The target was SgcJ/EcaC family oxidoreductase from Actinomycetes bacterium.

Target sequence: MTVAEVDAVAQAFHDGVANRDAAGLASLYAENGRFLPAGMEPCEGRTEIQSAMQQLLDMGARSLDVEPLDVREAGDMTIEYGRYTLGIEPEGGEAMTEIGKYVVVHEAQQDGSTKIVLDIFNSNTPAG

Starting nanobody, numbered sequentially rather than by an antibody scheme: EVQLVESGGGLVQAGGSLRLSCVASGITDGLILMAWYRQPPGNERDWVATIFNNLTKYADSVKGRFTVSRDNAKNTLYLQMNSLEPEDTATYYCWDGLRKIWGQGTLVTVSS

Predicted starting complex, target first:
């Protein structure tokens, strides 16, 4: 993937959260993609990923800034390391900001698109 | 089905301490977004504290006196309440923000 293509996916995450578009967020993943949030079971495939994205939005996620920091090519795969900043507005509480890091693997698809096949991330906040 | 059960409430003198527990049953995922609320007698339910992952936030009225924590191995949310005041008298409720469920509450009475 080019730098512009990586940045376009980062913008799509930003826009998907801002617009509360769980289906749009899930469409960034391959049909057999995996979404690996800390403290939860792995989400396998787009249907489970869309449900997980909807849960995040329902918990009060309102902003997501994704900053790619290192990108490596390995054949048909692009391995991306970066940081994220998640804004969440829980019901009845104060706004919170979570800063964390991720590793994402993008894979070229037969139709010429590129989709996320693995997404692992976790908060930088120490466990209590 | 998921259920939340609070415990640890009771009668305490002003200046005292209590630790509330909220045990979640039927959970396969961790306690990702949890909160404590309280309902003073004759009043609406007020937010007390939230924990999201490892981030915590507190209402101004309890900052420095109350500490929220959790133990995912035991599926338990805690509220440590120190320096209690009569104004802290309320039924305290545990809330799971992921699953949108409430506990049944535990009564805390702080006498002067």
């Amino acid at each position: 993937m080019t730098v512009a293509e990586v940045d376009a996916v980062a913008q799509a995450f930003h826009d998907g959260v801002a617009n509360r578009d769980a289906a749009g967020l899930a469409s960034l993943y391959a049909e057999n993609g995996r979404f690996l949030p800390a403290g939860m079971e792995p989400c396998e495939g787009r249907t489970e990923i869309q449900s997980a994205m909807q849960q995040l939005l329902d918990m009060g996620a309102r902003s997501l800034d994704v900053e790619p920091l290192d990108v490596r090519e390995a054949g048909d795969m692009t391995i991306e390391y970066g940081r994220y900043t998640l804004g969440i507005e829980p019901e009845g509480g104060e706004a919170m900001t979570e800063i964390g890091k991720y590793v994402v693997v993008h894979e070229a698809q037969q139709d010429g698109s590129t989709k996320i096949v693995l997404d692992i991330f976790n908060s930088n906040t120490p466990a209590g | 089905e998921v259920q939340l059960v609070e415990s640890g409430g009771g009668l305490v003198q002003a200046g005292g301490s209590l630790r509330l527990s909220c045990v979640a049953s039927g959970i396969t995922d961790g306690l990702i977004l949890m909160a404590w609320y309280r309902q003073p007698p004759g009043n609406e339910r007020d937010w007390v504290a939230t924990i999201f992952n490892n981030l915590t936030k507190y209402a101004d009225s309890v900052k420095g006196r109350f500490t929220v924590s959790r133990d995912n191995a035991k599926n338990t949310l805690y509220l440590q309440m120190n320096s209690l005041e009569p104004e802290d008298t309320a039924t305290y409720y545990c809330w799971d923000g992921l699953r949108k469920i409430w506990g049944q509450g535990t009564l805390v009475t702080v006498s002067s």

All structures and effects on binding described here were estimates from structure prediction, and none was measured.

The first mutant combined L33H, T50Q and L98V. In the starting binder, Leu33 of CDR1 lay against target Met59 and Pro90, Thr50 of CDR2 grazed Pro90 and Met96, and Leu98 of CDR3 rested on the helical residues Gln55 and Met59. The combination was predicted to impair binding severely, and the starting sequence remained the working design. No reliable pose emerged. Disturbing both leucines around target Met59 may have been costly, but the individual effects could not be separated.

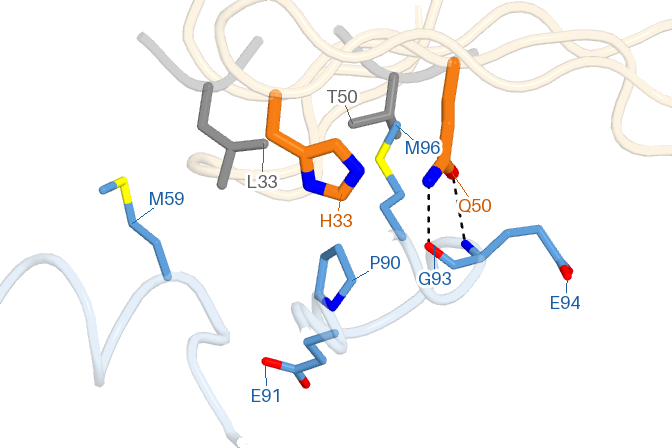
T50Q and L33H near target Met59, Pro90 and Met96, with old side chains in gray, new ones in orange and target residues in blue. Each close-up shows one of several predicted models, with close polar atoms joined by dashes; only those that persist from model to model count as bonds in the text.

Next came I32T, N54F and T56Q. Binder Ile32 packed against target Gly39 and Met40, Asn54 hydrogen-bonded to the backbone of Thr125 and Pro126, and Thr56 only brushed Met96. The result was a large predicted loss, without a dependable pose. Phenylalanine cannot form the side-chain hydrogen bonds of asparagine, which offered one possible explanation.

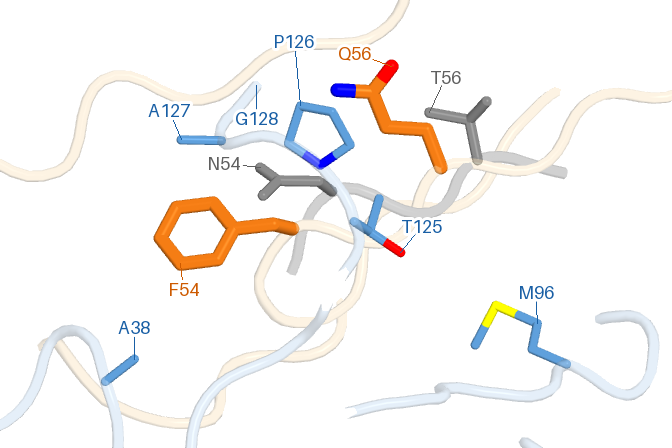
N54F and T56Q near target Met96, Thr125, Pro126 and Ala127.

G97S added a small polar side chain in CDR3, where glycine had made marginal contact with target Met59. The modelled interface deteriorated, and serine was not kept. Its own contact was equally marginal, but in CDR1, Asp29, Gly30 and Leu33 lost their contacts with target Met40, Gly39 and Pro90, respectively. The effect therefore seemed indirect, perhaps a shift of CDR1.

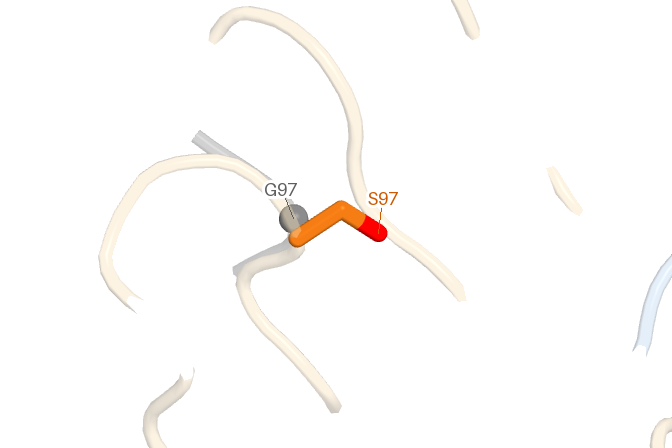
G97S, with no target residue close enough to be drawn.

N54F was then paired with L55F. These CDR2 neighbours shared target Thr125, with Asn54 bonded to its backbone and Leu55 lying against it and Glu98. The pair was predicted to diminish binding sharply and could not be placed with confidence. Adjacent aromatic rings may have been too bulky for this site.

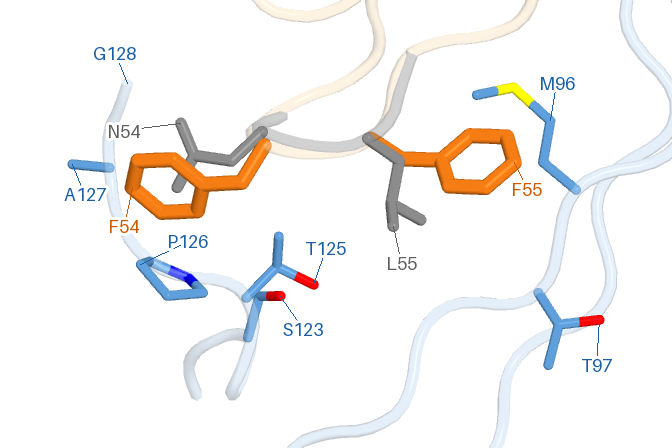
N54F and L55F laid onto the earlier pose, near target Met96, Thr125 and Pro126.

K100H replaced the CDR3 lysine that hydrogen-bonded to the backbone of target Asp58. On its own, it produced a large predicted loss and left the pose unresolved. Histidine is shorter and mostly uncharged, so it probably could not substitute for a long, flexible side chain presenting an amine to the target helix.

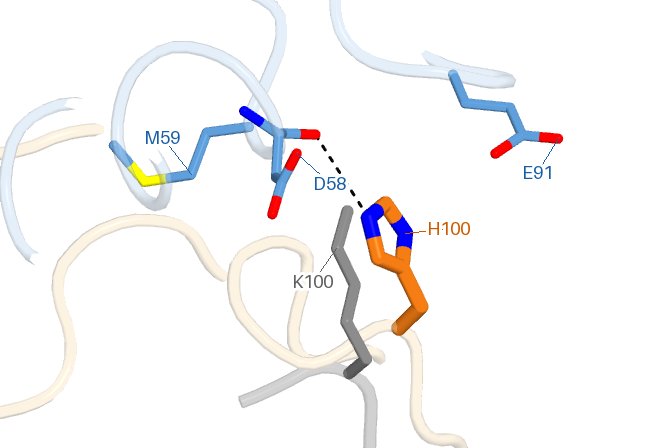
K100H near target Asp58, Met59 and Glu91.

Another mutant joined L33I, at the contact with target Met59 and Pro90, to N54S, at the contact with the Thr125 to Ala127 loop. The modelled interface deteriorated badly, and no credible complex formed. Both replacements were conservative, but isoleucine branches closer to the backbone and serine has less reach than asparagine, so either could have spoiled a close fit.

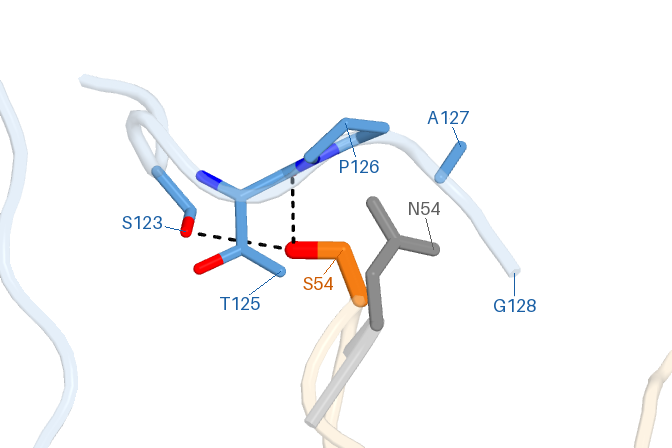
N54S near target Thr125, Pro126 and Ala127.

F52Q and T56Y both altered CDR2. Phe52 covered target Leu86, Ile88, Met96 and Glu98, whereas Thr56 scarcely reached Met96. Together they were predicted to impair binding greatly, with no trustworthy pose. Glutamine was presumably a poor substitute for a ring on this largely hydrophobic strand surface, although the tyrosine may have contributed.

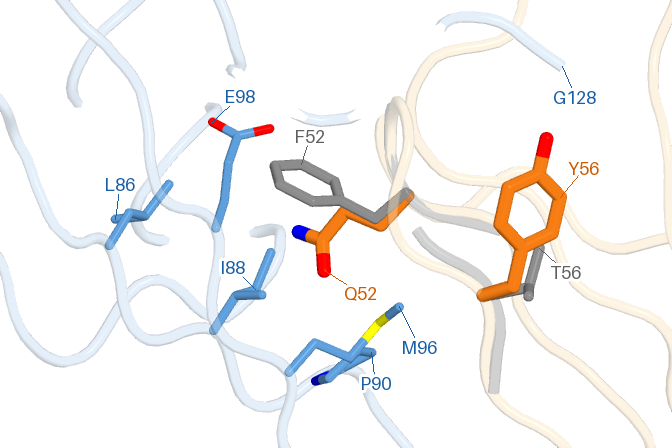
F52Q and T56Y laid onto the earlier pose, near target Leu86, Ile88, Met96 and Glu98.

In CDR1, I32L changed the residue against target Gly39 and Met40, and L33F the one against Met59 and Pro90. A large predicted loss followed. Both positions had stayed hydrophobic, which suggested that this property alone was insufficient, but without a reliable pose the cause remained unclear.

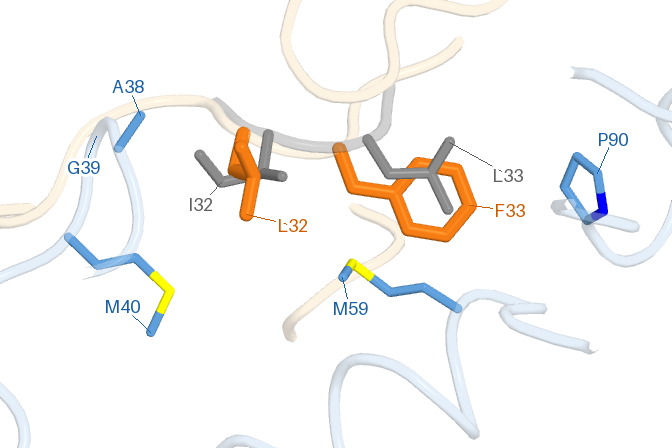
I32L and L33F near target Gly39, Met40, Met59 and Pro90.

T50P, F52P and L98F were introduced together. Binder Thr50 had lightly touched target Pro90 and Met96, Phe52 had covered the patch around Leu86 and Ile88, and Leu98 had met Gln55 and Met59. The mutant was predicted to diminish binding drastically and had no convincing pose. Proline lacks a backbone amide hydrogen, so the strand leading into CDR2 may have been distorted as well as stripped of its ring.

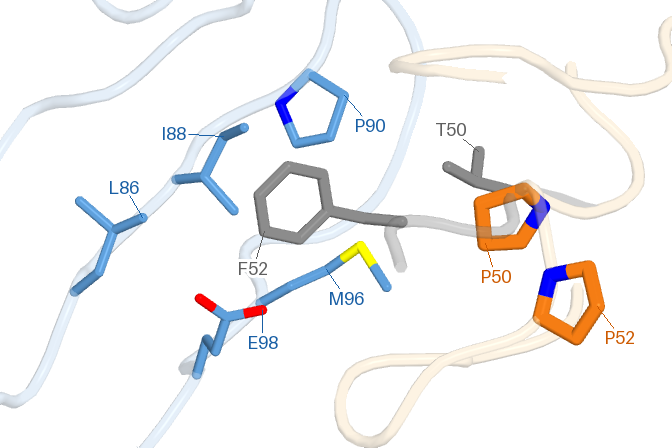
F52P and T50P laid onto the earlier pose, near target Leu86, Ile88, Pro90 and Met96.

The pairing of N54F with L98V affected separate contacts, those of Asn54 with the target's Thr125 loop and of Leu98 with Gln55 and Met59. The modelled interface deteriorated greatly, again leaving the placement uncertain. Every mutant lacking Asn54 had fared this way, consistent with a need for its hydrogen bonds, though each carried other replacements.

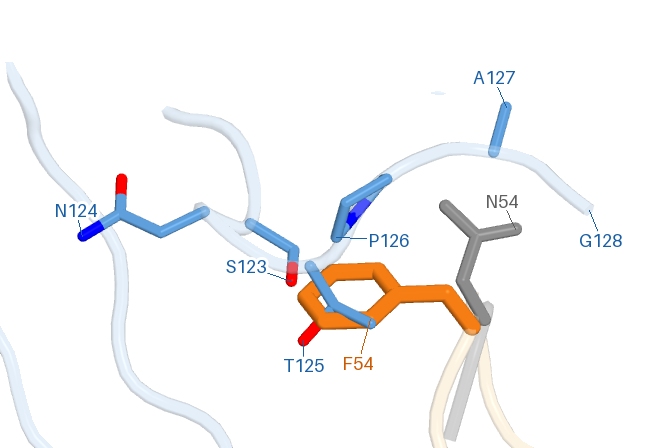
N54F laid onto the earlier pose, near target Thr125, Pro126 and Ala127.

L98I changed only the branching of the side chain against target Gln55 and Met59. Even this was predicted to impair binding severely, and no secure pose was found. Branching next to the backbone, a feature shared with valine, may have been unsuitable at this point in CDR3.

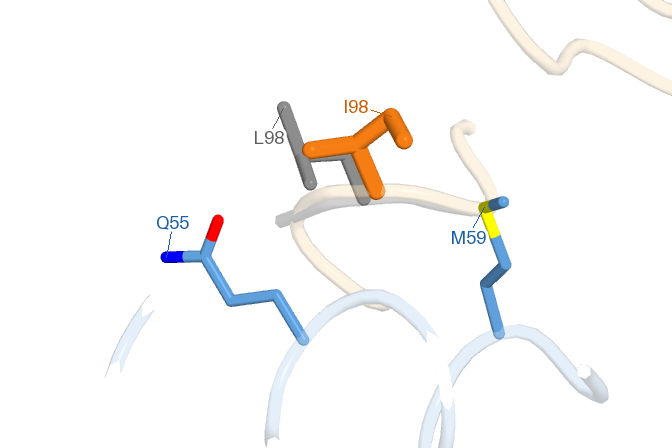
L98I near target Gln55 and Met59.

L33M, K57L and K100M replaced binder residues that contacted, respectively, target Met59 and Pro90, Met96, and the backbone of Asp58. The outcome was a large predicted loss with no well-defined complex. Methionine could not supply the hydrogen bond of Lys100, and removing the lysines also took positive charge away from an acidic surface.

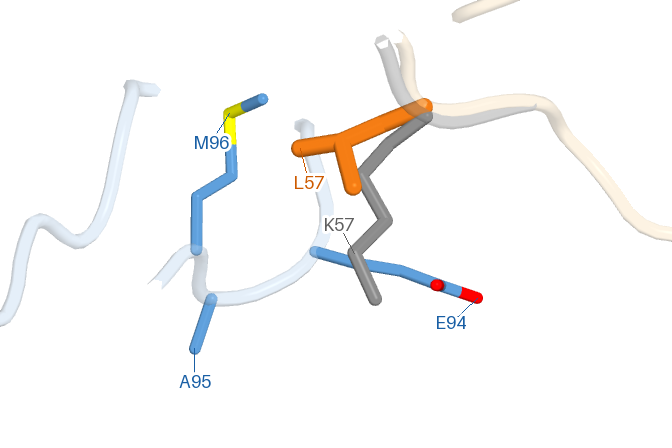
K57L laid onto the earlier pose, near target Glu94, Ala95 and Met96.

L55V shortened the CDR2 side chain lying on target Glu98 and Thr125. Predicted binding was essentially unchanged, and the replacement was not adopted. Valine kept Thr125 and exchanged Glu98 for Met96, against which binder Thr50 now also packed. The position evidently tolerated a smaller residue.

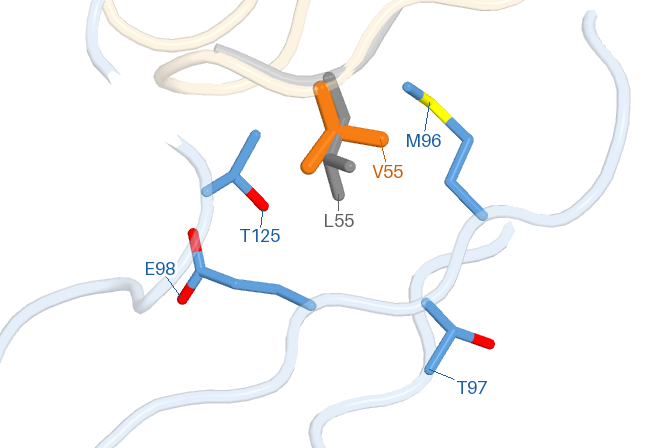
L55V near target Met96, Glu98 and Thr125.

L31M altered a CDR1 residue that had no persistent contact with the target. It was predicted to improve binding, and this mutant became the working design. Methionine made no persistent contact either, so the contacts did not explain the gain.

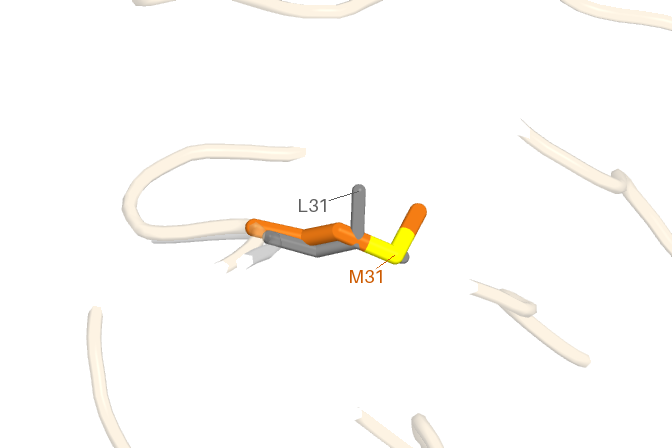
L31M, with no target residue close enough to be drawn.

D29F, L33Y and L55N were added to that background. Binder Asp29 had touched target Met40, Leu33 had lain on Met59 and Pro90, and Leu55 on Met96, Glu98 and Thr125. The set was predicted to boost binding and was carried forward. Tyr33 packed against target Ile88, Pro90, Gly93 and Met96 and hydrogen-bonded to the backbone of Glu94. Asn55 hydrogen-bonded to Thr125, while Phe29 found no lasting partner. Elsewhere, binder Met31 engaged target Leu56 and Met59, Ile32 left Met40 and Met59, and framework Tyr37 moved its backbone partner from Glu91 to Gly92. Tyrosine may have suited the loop because it combines a ring with a hydroxyl, absent from the other residues tried there, but no single replacement could be credited.

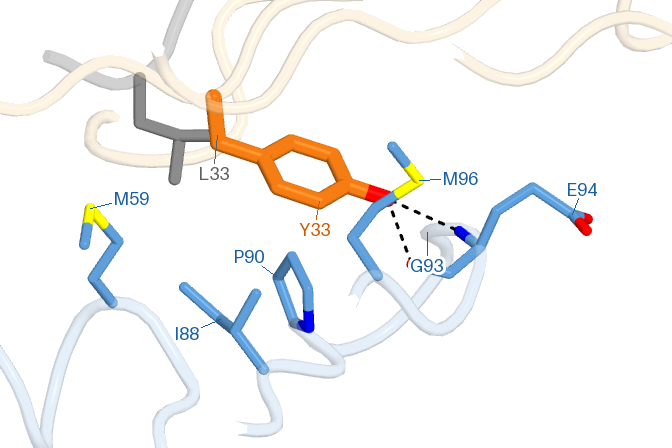
L33Y near target Ile88, Pro90, Gly93, Glu94 and Met96.

G30W and L98N followed. In the working design, Gly30 only skimmed target Gly39 and Met40, and Leu98 packed on Met59. The modelled interface improved, and both replacements were retained. Trp30 settled among target Phe35, Pro37, Met40, Ala52, Leu56 and Phe121 and hydrogen-bonded to the backbone of Ala52. Asn98 preserved the Met59 contact, while binder Met31 reached target Leu86 and Asn55 packed against Thr125. Filling a hydrophobic pocket with the indole was the likeliest source of the gain, although it was not tested separately.

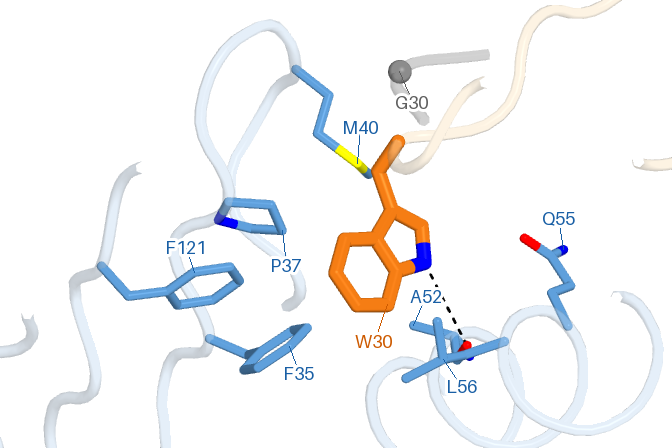
G30W among target Phe35, Pro37, Met40, Ala52, Leu56 and Phe121.

F29T and G97A concerned peripheral binder residues, with Phe29 grazing target Gln55 and Gly97 grazing Met59 and Pro90. There was no appreciable predicted gain or loss, and the working design stood. Thr29 had no stable contact, and Ala97 packed on target Pro90. Binder Trp30 gained a hydrogen bond to Gln55, while Tyr33 lost contact with Gly93. The ring at position 29 thus appeared dispensable, and alanine seemed tolerable at position 97, at least in this background.

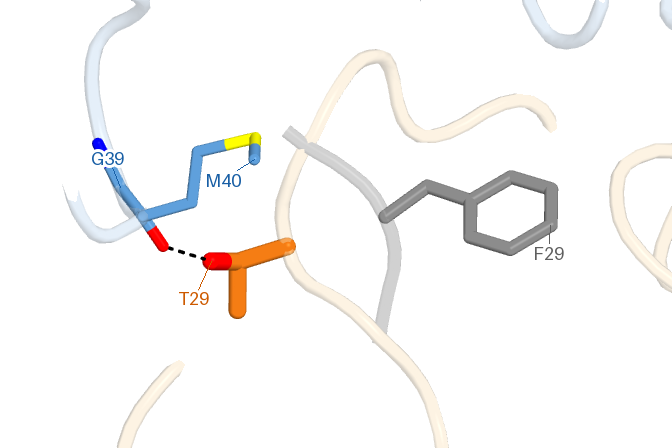
F29T, with the old binder laid onto the new pose, near target Gly39 and Met40.

Another mutant carried F29I, N55Y and K57L. Binder Phe29 was barely in reach of target Gln55, Asn55 hydrogen-bonded to Thr125, and Lys57 formed a salt bridge with Glu94 while lying on Met96. It was predicted to impair binding heavily and yielded no reliable pose. Leucine could not maintain the salt bridge, and tyrosine, like phenylalanine earlier, may have crowded position 55.

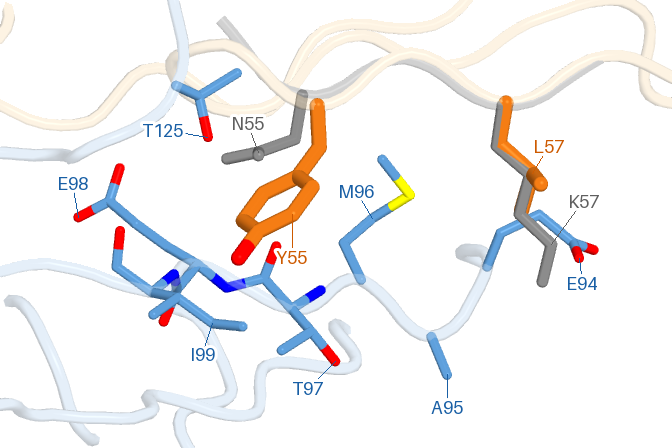
N55Y and K57L laid onto the earlier pose, near target Glu94, Met96, Glu98 and Thr125.

W30G and Y33L restored the starting residues where Trp30 occupied the target pocket and Tyr33 held the Pro90 to Met96 segment. This brought a large predicted loss and was not kept. Gly30 only brushed target Ala38, Gly39 and Met40, and Leu33 packed on Met59, Ile88 and Pro90 without the hydrogen bond to Glu94. Binder Phe52 gained contact with Met59, but Met31, Trp95 and Asn98 lost Leu56, Gly92 and Met59, respectively. The aromatic residues therefore seemed jointly important, though their separate shares were unresolved.

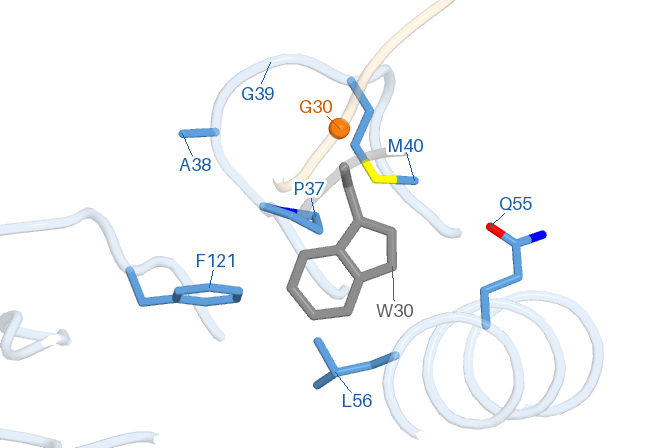
W30G near target Pro37, Met40, Leu56 and Phe121.

The best design overall carried D29F, G30W, L31M, L33Y, L55N and L98N. It had a confidently modelled interface and was predicted to bind far better than the starting nanobody.

Final sequence: EVQLVESGGGLVQAGGSLRLSCVASGITFWMIYMAWYRQPPGNERDWVATIFNNNTKYADSVKGRFTVSRDNAKNTLYLQMNSLEPEDTATYYCWDGNRKIWGQGTLVTVSS

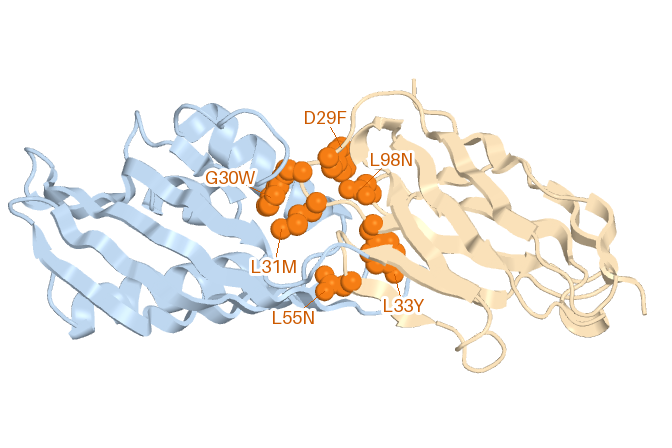
The final complex, with the target in pale blue, the binder in pale orange and side chains that differ from the start as orange spheres.

The predictions favored a binder that filled the target's hydrophobic surfaces and hydrogen-bonded to the backbone around them. In CDR1, this meant tryptophan at position 30 for the pocket lined by target Phe35, Met40, Leu56 and Phe121, methionine at 31 against Leu56, Met59 and Leu86, and tyrosine at 33 along the Pro90 loop. In CDR2, it meant a ring at 52 over target Leu86, Ile88 and Met96, with asparagines at 53 to 55 engaging Glu98 and Thr125. Binder Lys57 and Lys100 supplied long, charged side chains for target Glu94 and the Asp58 backbone, whereas position 29 appeared permissive.

Single replacements argued against serine at binder position 97, isoleucine at 98 and histidine at 100. Less certainly, because they arose only in combinations, the predictions disfavored losing Phe52, Asn54 or Lys57, placing aromatic residues at 54 or 55, and giving up Trp30 and Tyr33 together.